# A minibinder against a DUF3291 domain-containing protein

The binder covers a largely hydrophobic surface of its target, a DUF3291 domain-containing protein from Pseudonocardiaceae. A helical stretch offers nonpolar side chains bordered by acidic ones, while neighbouring loops present proline, leucine, tryptophan and exposed backbone.

Target sequence: MPRAFYHFTCEHRARSIQRSLELRPNRHPLLGHWLVWLTDLPQPDRWGLGLTSNWLTCDRTAVRVSVQPTDDIVRWSAWALWHKVPPVMLDVLHENARPEHWWVATVPLRISDVAAATSRGLRRTS

Starting binder sequence: MTFEEFAEEVRRVYRELGLPLDPEDVFIDLINDKLVLIEKKTRIPLFFRSARGSFYYLDGKKYRVR

Backbone model:
Amino acid sequence: MPRAFYHFTCEHRARSIQRSLELRPNRHPLLGHWLVWLTDLPQPDRWGLGLTSNWLTCDRTAVRVSVQPTDDIVRWSAWALWHKVPPVMLDVLHENARPEHWWVATVPLRISDVAAATSRGLRRTS
Amino acid sequence: MTFEEFAEEVRRVYRELGLPLDPEDVFIDLINDKLVLIEKKTRIPLFFRSARGSFYYLDGKKYRVR
């Protein structure tokens, strides 16, 4: 079990998270399940984590949200096996990515920190 | 690649394959940095574009767009 988990998102979405102090599940359009997505990587990895701003109104690499480990957080590969995710869905999700760093939860998770994220490291938010 | 450019590629490939594509039965989404054509009723991916190219599925097999 990693010592910490991270969720990367944009400044707009981070404001809501800071207000509630929770990461809440969102319904995944391909999987149909309500999931909180986490990584054990402390820095954003646009390709490996599937982060992109091309089609979004905001940059999902801008803010790092930290979460302490709980029993509700499971490795993506284990979750996917238990839920019998179809092979074609896995093929799409895993293409050109690093799914070994993906973790999920199905319940809201309390956050422990919010910080600005950059490709050269983290800086304190003002 | 834009949503519009992806949609054009999907239409071209389906036309070349002689396969029907009803726009009311599908939608396009950005999932894990990939443009994906998804069947609405089943949520099964039919076609996607990543940094490595475009791919589609027929009869359980994956094909690369040339």
């Amino acid at each position: 079990m990693p010592r910490a988990f991270y969720h990367f998102t944009c400044e707009h979405r981070a404001r809501s998270i800071q207000r509630s102090l929770e990461l809440r599940p969102n319904r995944h359009p391909l999987l149909g399940h309500w999931l909180v997505w986490l990584t054990d990587l402390p820095q954003p990895d646009r390709w490996g984590l599937g982060l992109t701003s091309n089609w979004l109104t905001c940059d999902r690499t801008a803010v790092r949200v930290s979460v302490q480990p709980t029993d509700d957080i499971v490795r993506w590969s284990a979750w996917a096996l238990w839920h019998k995710v179809p092979p074609v869905m896995l093929d799409v999700l895993h293409e050109n990515a690093r799914p070994e760093h993906w973790w999920v939860a199905t319940v809201p998770l309390r956050i422990s920190d919010v910080a600005a994220a950059t490709s050269r490291g983290l800086r304190r938010t003002s | 690649m834009t949503f519009e450019e992806f949609a054009e590629e999907v239409r071209r490939v389906y036309r070349e394959l002689g396969l029907p594509l009803d726009p009311e039965d599908v939608f396009i989404d950005l999932i894990n940095d990939k443009l994906v054509l998804i069947e609405k009723k089943t949520r099964i991916p039919l076609f996607f574009r990543s940094a490595r190219g475009s791919f589609y599925y027929l009869d359980g097999k994956k094909y690369r767009v040339r």

Structures and changes in binding are computed predictions, not laboratory measurements. Each step mutates the parent sequence, meaning the best binder so far, and is compared with it.

## The target helix and its flanking loops

Step 1 makes P45L in a binder loop, where the proline rests against target L30, V88, M89 and V92. The predicted effect is strongly negative, so proline stays. The mutant cannot be placed reliably on the target; the compact ring may be needed both to shape the loop and to fit this patch.

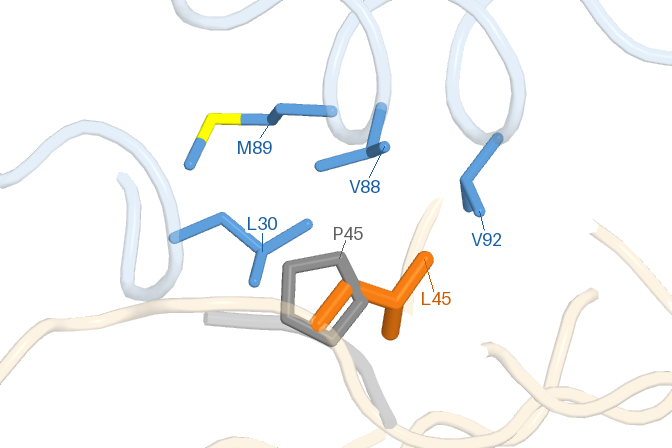
P45L beside target L30, V88, M89 and V92, with the old side chain gray, the new one orange and target residues blue. Dashes in these pictures mark polar contacts in a single prediction; only those that persist from model to model count as bonds in the text.

Step 2 combines A51M+K62R. The loop alanine touches target W47, and the strand lysine forms salt bridges with target D91 and E95. The pair outperforms the parent sequence in silico and replaces it. Both new residues keep those partners. Methionine may cover more of the tryptophan ring, though this step alone cannot separate the mutations.

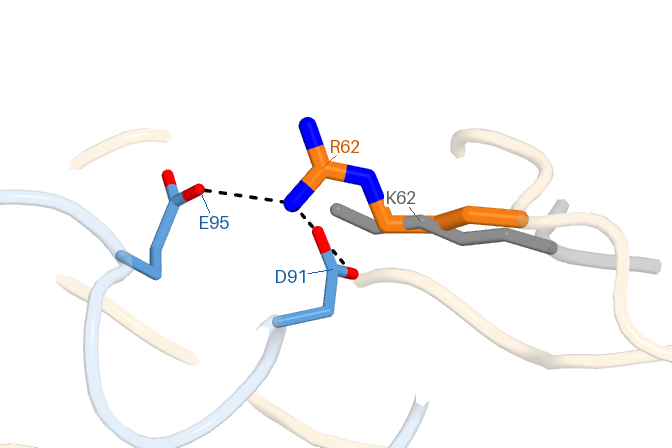
K62R with target D91 and E95.

Step 3, R43Q, replaces a loop arginine that hydrogen bonds to the backbone of target P29 but lies near the similarly charged target R27. It is predicted to impair binding and is dropped. Glutamine only grazes target P29, L30 and M89, suggesting that the backbone bond is worth more than relief from charge repulsion.

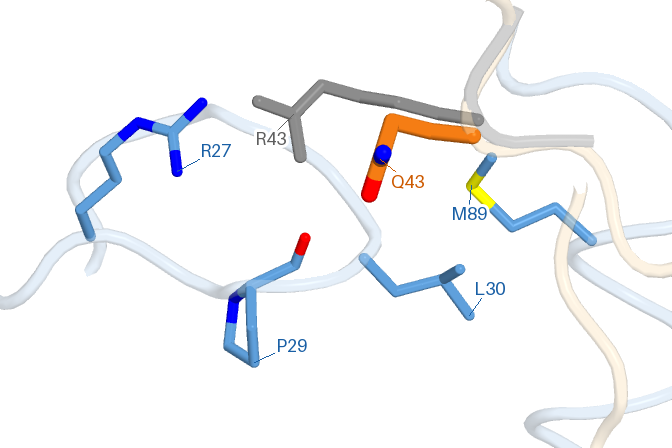
R43Q with target R27, P29, L30 and M89.

Step 4 makes the reversion R62K, at the arginine bridging target D91 and E95. The mutation is predicted to be neutral, and the parent sequence keeps arginine. Lysine still pairs with D91. Either positive side chain appears to serve, which points to A51M as the source of the gain in step 2.

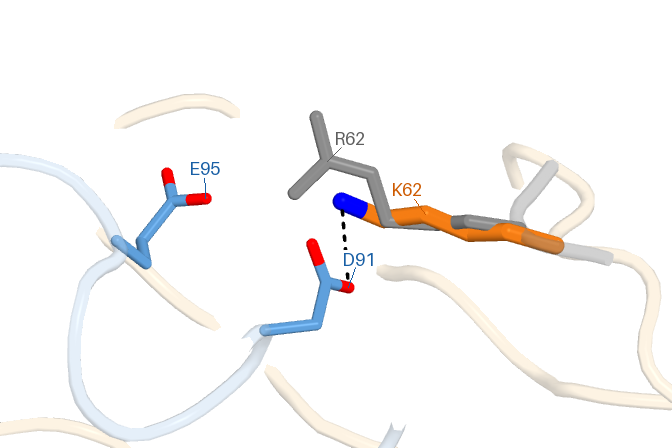
R62K with target D91 and E95.

## The binder's first helix and its strands

Step 5, I31G, removes a first-strand side chain lying against target P29 and L30. The predicted effect is positive, and the mutation is carried forward. Glycine merely brushes target S53, but binder I28, L30 and N32 now meet target P29, L30 and W47, respectively. Losing the branched side chain probably lets the surrounding segment settle differently.

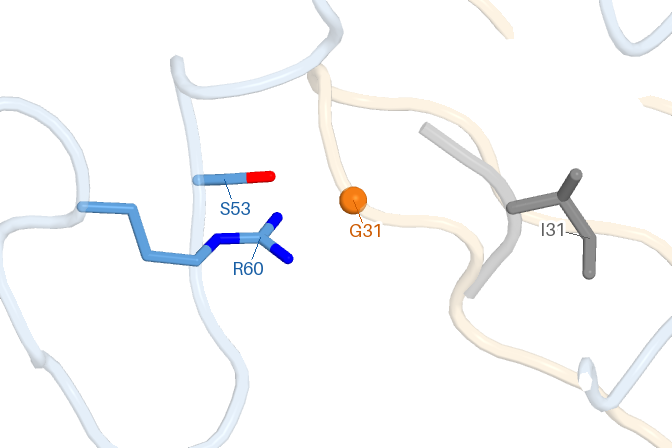
I31G near target S53 and R60, with the old binder laid onto the new pose.

Step 6 introduces F3L in the binder's first helix, where phenylalanine now has no consistent target contact. The variant underperforms by a wide margin in silico and is discarded. Leucine finds no lasting partner either, although contacts rearrange around target P29 and L30. Direct contacts do not explain the loss; the ring may support the binder's own fold.

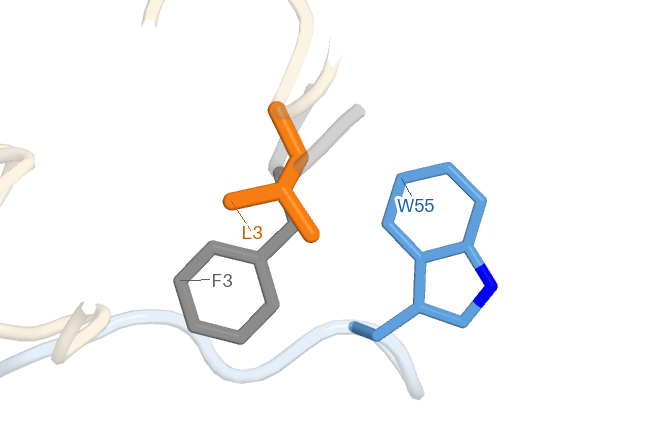
F3L with target W55.

Step 7 alters two strands with I28V+F48W. The isoleucine contacts target P29, and the phenylalanine lies against target V92 and E95. Together the mutations are predicted to be strongly deleterious, and neither is kept. Both positions retain their partners, but binder R62 loses its salt bridge to target E95. The larger indole might crowd that edge, though the shorter valine could also contribute.

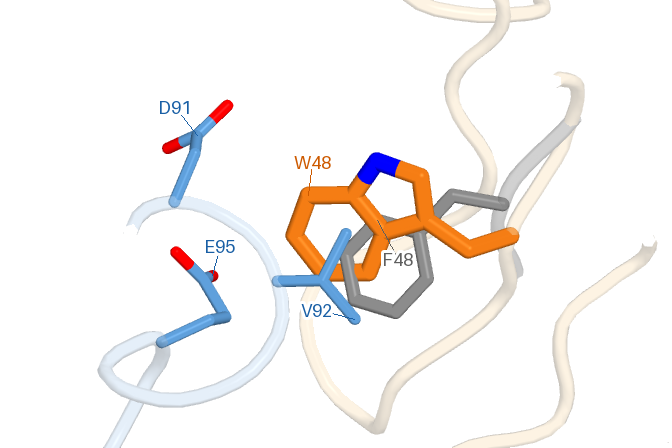
F48W with target D91, V92 and E95.

Step 8 is N32D+R62Y. The loop asparagine hydrogen bonds to target T52 and the backbone of target W47, while the arginine pairs with target E95. The predicted effect is large and negative, leaving the parent sequence unchanged. The binder adopts a different pose, its aspartate pairing with target R13 and R60 and its tyrosine covering target V88, M89 and V92. Both mutations make the binder more negative, which may disfavor its original seat beside acidic residues.

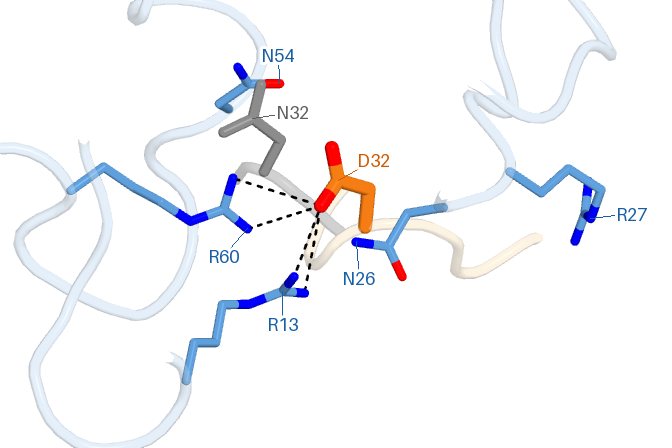
N32D near target R13, N26 and R60, with the old binder superimposed on the new pose.

Step 9, D29A, changes a first-strand aspartate with no persistent partner on the target. It is predicted to improve binding and joins the parent sequence. The pose shifts: alanine sits against target P29, binder L30 reaches target W55, and binder N32 hydrogen bonds to target H28. A methyl group plausibly suits the nonpolar proline ring better than a carboxylate, which is costly to remove from water.

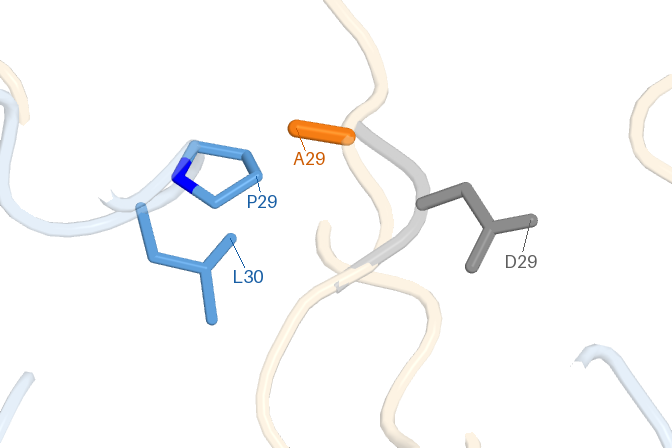
D29A near target P29 and L30, with the old binder overlaid on the new pose.

## The acidic edge and exposed target backbone

Step 10 exchanges basic residues through K34R+R52K. Binder K34, on the second strand, hydrogen bonds to the backbone of target V92, L93 and E95. Both it and binder R52, a loop residue touching target N96, form salt bridges with E95. The pair underperforms in silico and is set aside. The new arginine keeps the lysine's polar bonds but no longer packs against E95, while the new lysine touches E95 without a salt bridge. Side-chain geometry seems to matter beyond charge, though either mutation could be responsible.

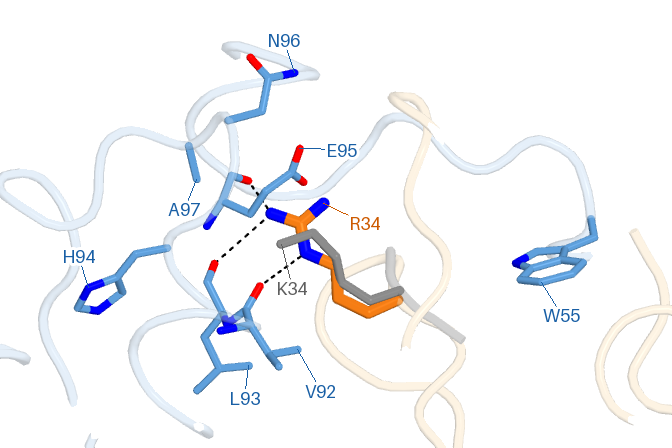
K34R with target W55 and the stretch from V92 to A97.

Step 11 makes Y57W on the fourth strand, where tyrosine covers target V88, D91 and V92 and hydrogen bonds to D91. The mutation is predicted to be deleterious, so tyrosine remains. Tryptophan touches the same residues without that bond, suggesting that extra ring surface cannot replace a well-placed hydroxyl.

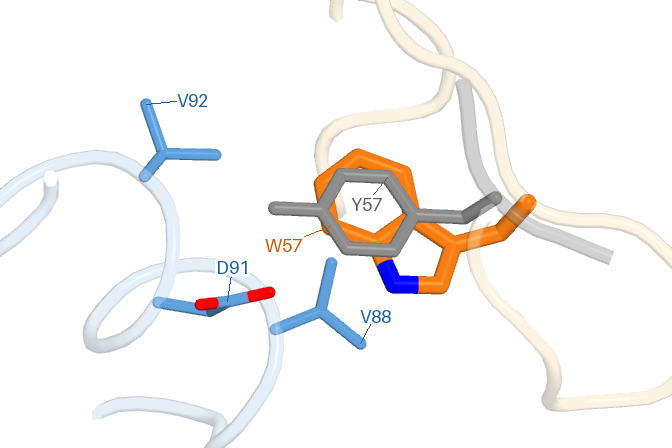
Y57W with target V88, D91 and V92.

Step 12 brings in D33G+F47M. The loop aspartate touches target G50 and hydrogen bonds to target T52; the third-strand phenylalanine has no regular target contact. The combination is predicted to be beneficial and becomes the parent sequence. Glycine forms a backbone-to-backbone hydrogen bond with G50, while methionine also lacks a stable partner. Glycine's flexibility may let the main chains approach, but an indirect contribution from F47M cannot be excluded.

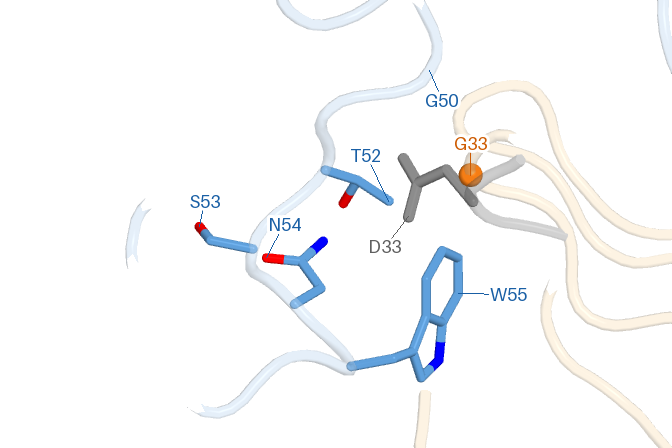
D33G with target G50 and T52 through W55.

## Around target V92 and P29

Step 13 is M1L+F48I. The terminal methionine has no settled contact, whereas the phenylalanine rests on target V92 and E95. The pair is predicted to impair binding severely and is not retained. Leucine skims target W55, and isoleucine reaches only V92. Binder G33 and K34 also lose hydrogen bonds to the target backbone. A branched side chain may substitute poorly for the flat ring, although its effect is not isolated.

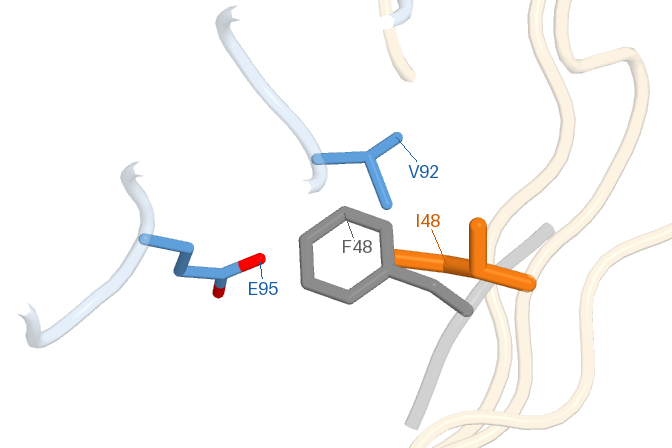
F48I with target V92 and E95.

Step 14, Y57H, returns to the tyrosine that spans target V88, D91 and V92 and bonds to D91. The predicted effect is negative, and the parent sequence stands. Histidine keeps the hydrogen bond and the V88 contact but loses the remaining packing. Read alongside Y57W, this suggests that the site needs tyrosine's combination of ring coverage and hydrogen bonding.

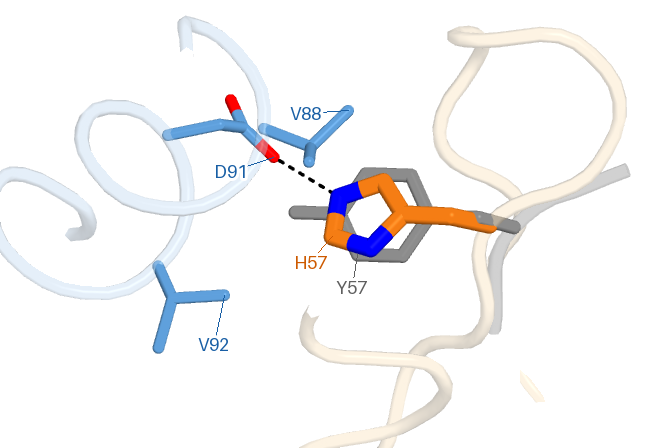
Y57H with target V88, D91 and V92.

Step 15 pairs G31N+R52H. The glycine lightly contacts target H28 and L30, and the arginine leans on target N96. This variant underperforms in silico and is not carried forward. Histidine preserves the N96 contact, while asparagine bonds to target H28 and meets target P29 and L30. However, binder N32 loses its own bond to H28, and binder A29 leaves P29, so the added side chain may simply displace its neighbours.

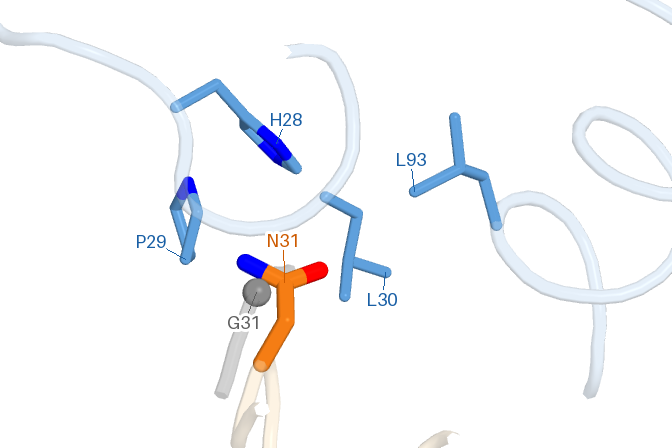
G31N with target H28, P29, L30 and L93.

Step 16 applies P45L to the current parent sequence, whose proline nestles against target V88, M89 and V92. The mutation is again predicted to be strongly deleterious and is rejected. Leucine retains only V92, and binder I44 loses target P86 and V88. This supports the inference that proline holds the loop in a shape matching the helix.

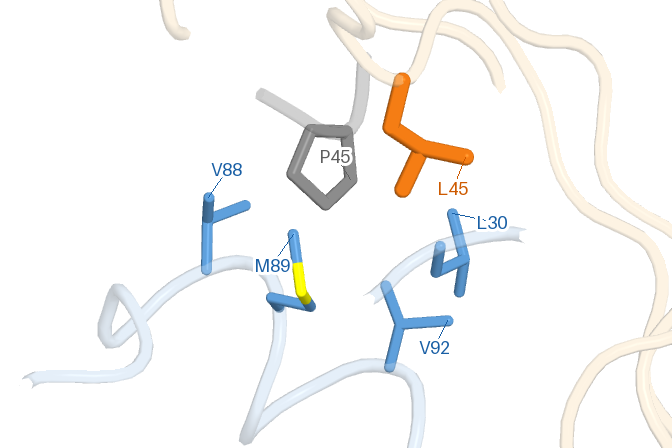
P45L with target L30, V88, M89 and V92.

Step 17 combines A29G+F48I, at the alanine touching target P29 and the phenylalanine touching target V92 and E95. The predicted effect is strongly negative, and both mutations are dropped. Glycine only brushes target L30, isoleucine contacts V92 alone, and binder G33 and K34 again lose bonds to the target backbone. The resemblance to step 13 suggests a cost of removing the ring, although losing alanine's methyl group may matter too.

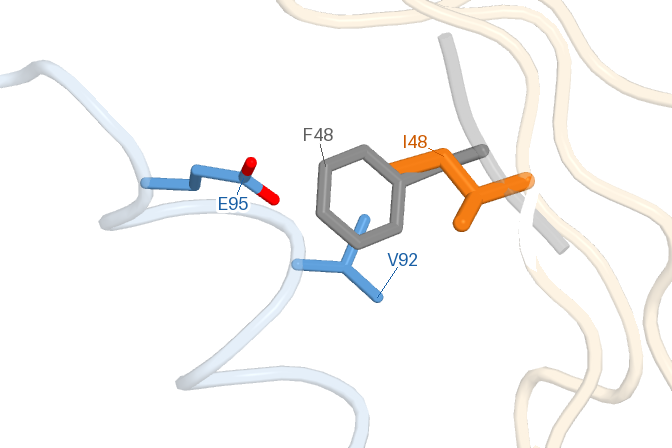
F48I beside target V92 and E95.

## What this surface wants from a binder

The best design is the parent sequence from step 12, carrying D29A+I31G+D33G+F47M+A51M+K62R. It far outperforms the starting binder in silico, and its interface is predicted with confidence.

Final binder sequence: MTFEEFAEEVRRVYRELGLPLDPEDVFIALGNGKLVLIEKKTRIPLMFRSMRGSFYYLDGKRYRVR

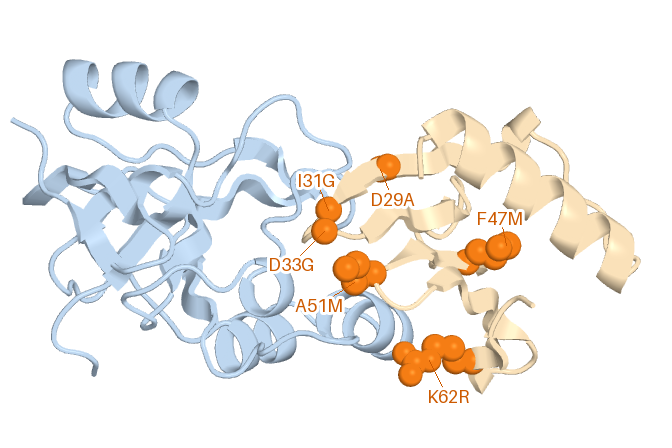
The whole final complex, with the target pale blue, the binder pale orange and side chains that differ from the start as orange spheres.

The predictions favor closely fitted rings over the target helix around V88 and V92: proline at binder position 45, phenylalanine at 48, and tyrosine at 57, whose hydroxyl reaches target D91. Along the acidic edge they favor keeping binder K34, which bonds to target backbone and E95, together with binder R52 and either arginine or lysine at position 62.

Toward the target's loops, the predictions favor small residues: alanine at binder position 29 and glycine at 31 and 33, the last tested only with F47M. Longer side chains suit other sites, with methionine at binder position 51 against target W47 and arginine at 43 reaching the backbone of target P29 and L30.

The predictions argue against leucine at binder positions 3 and 45, glutamine at 43, and tryptophan or histidine at 57. On the less direct evidence of paired mutations, they also discourage replacing binder F48 with a larger or branched side chain, restoring bulk at position 31, and adding an acid at 32 while removing the positive charge at 62.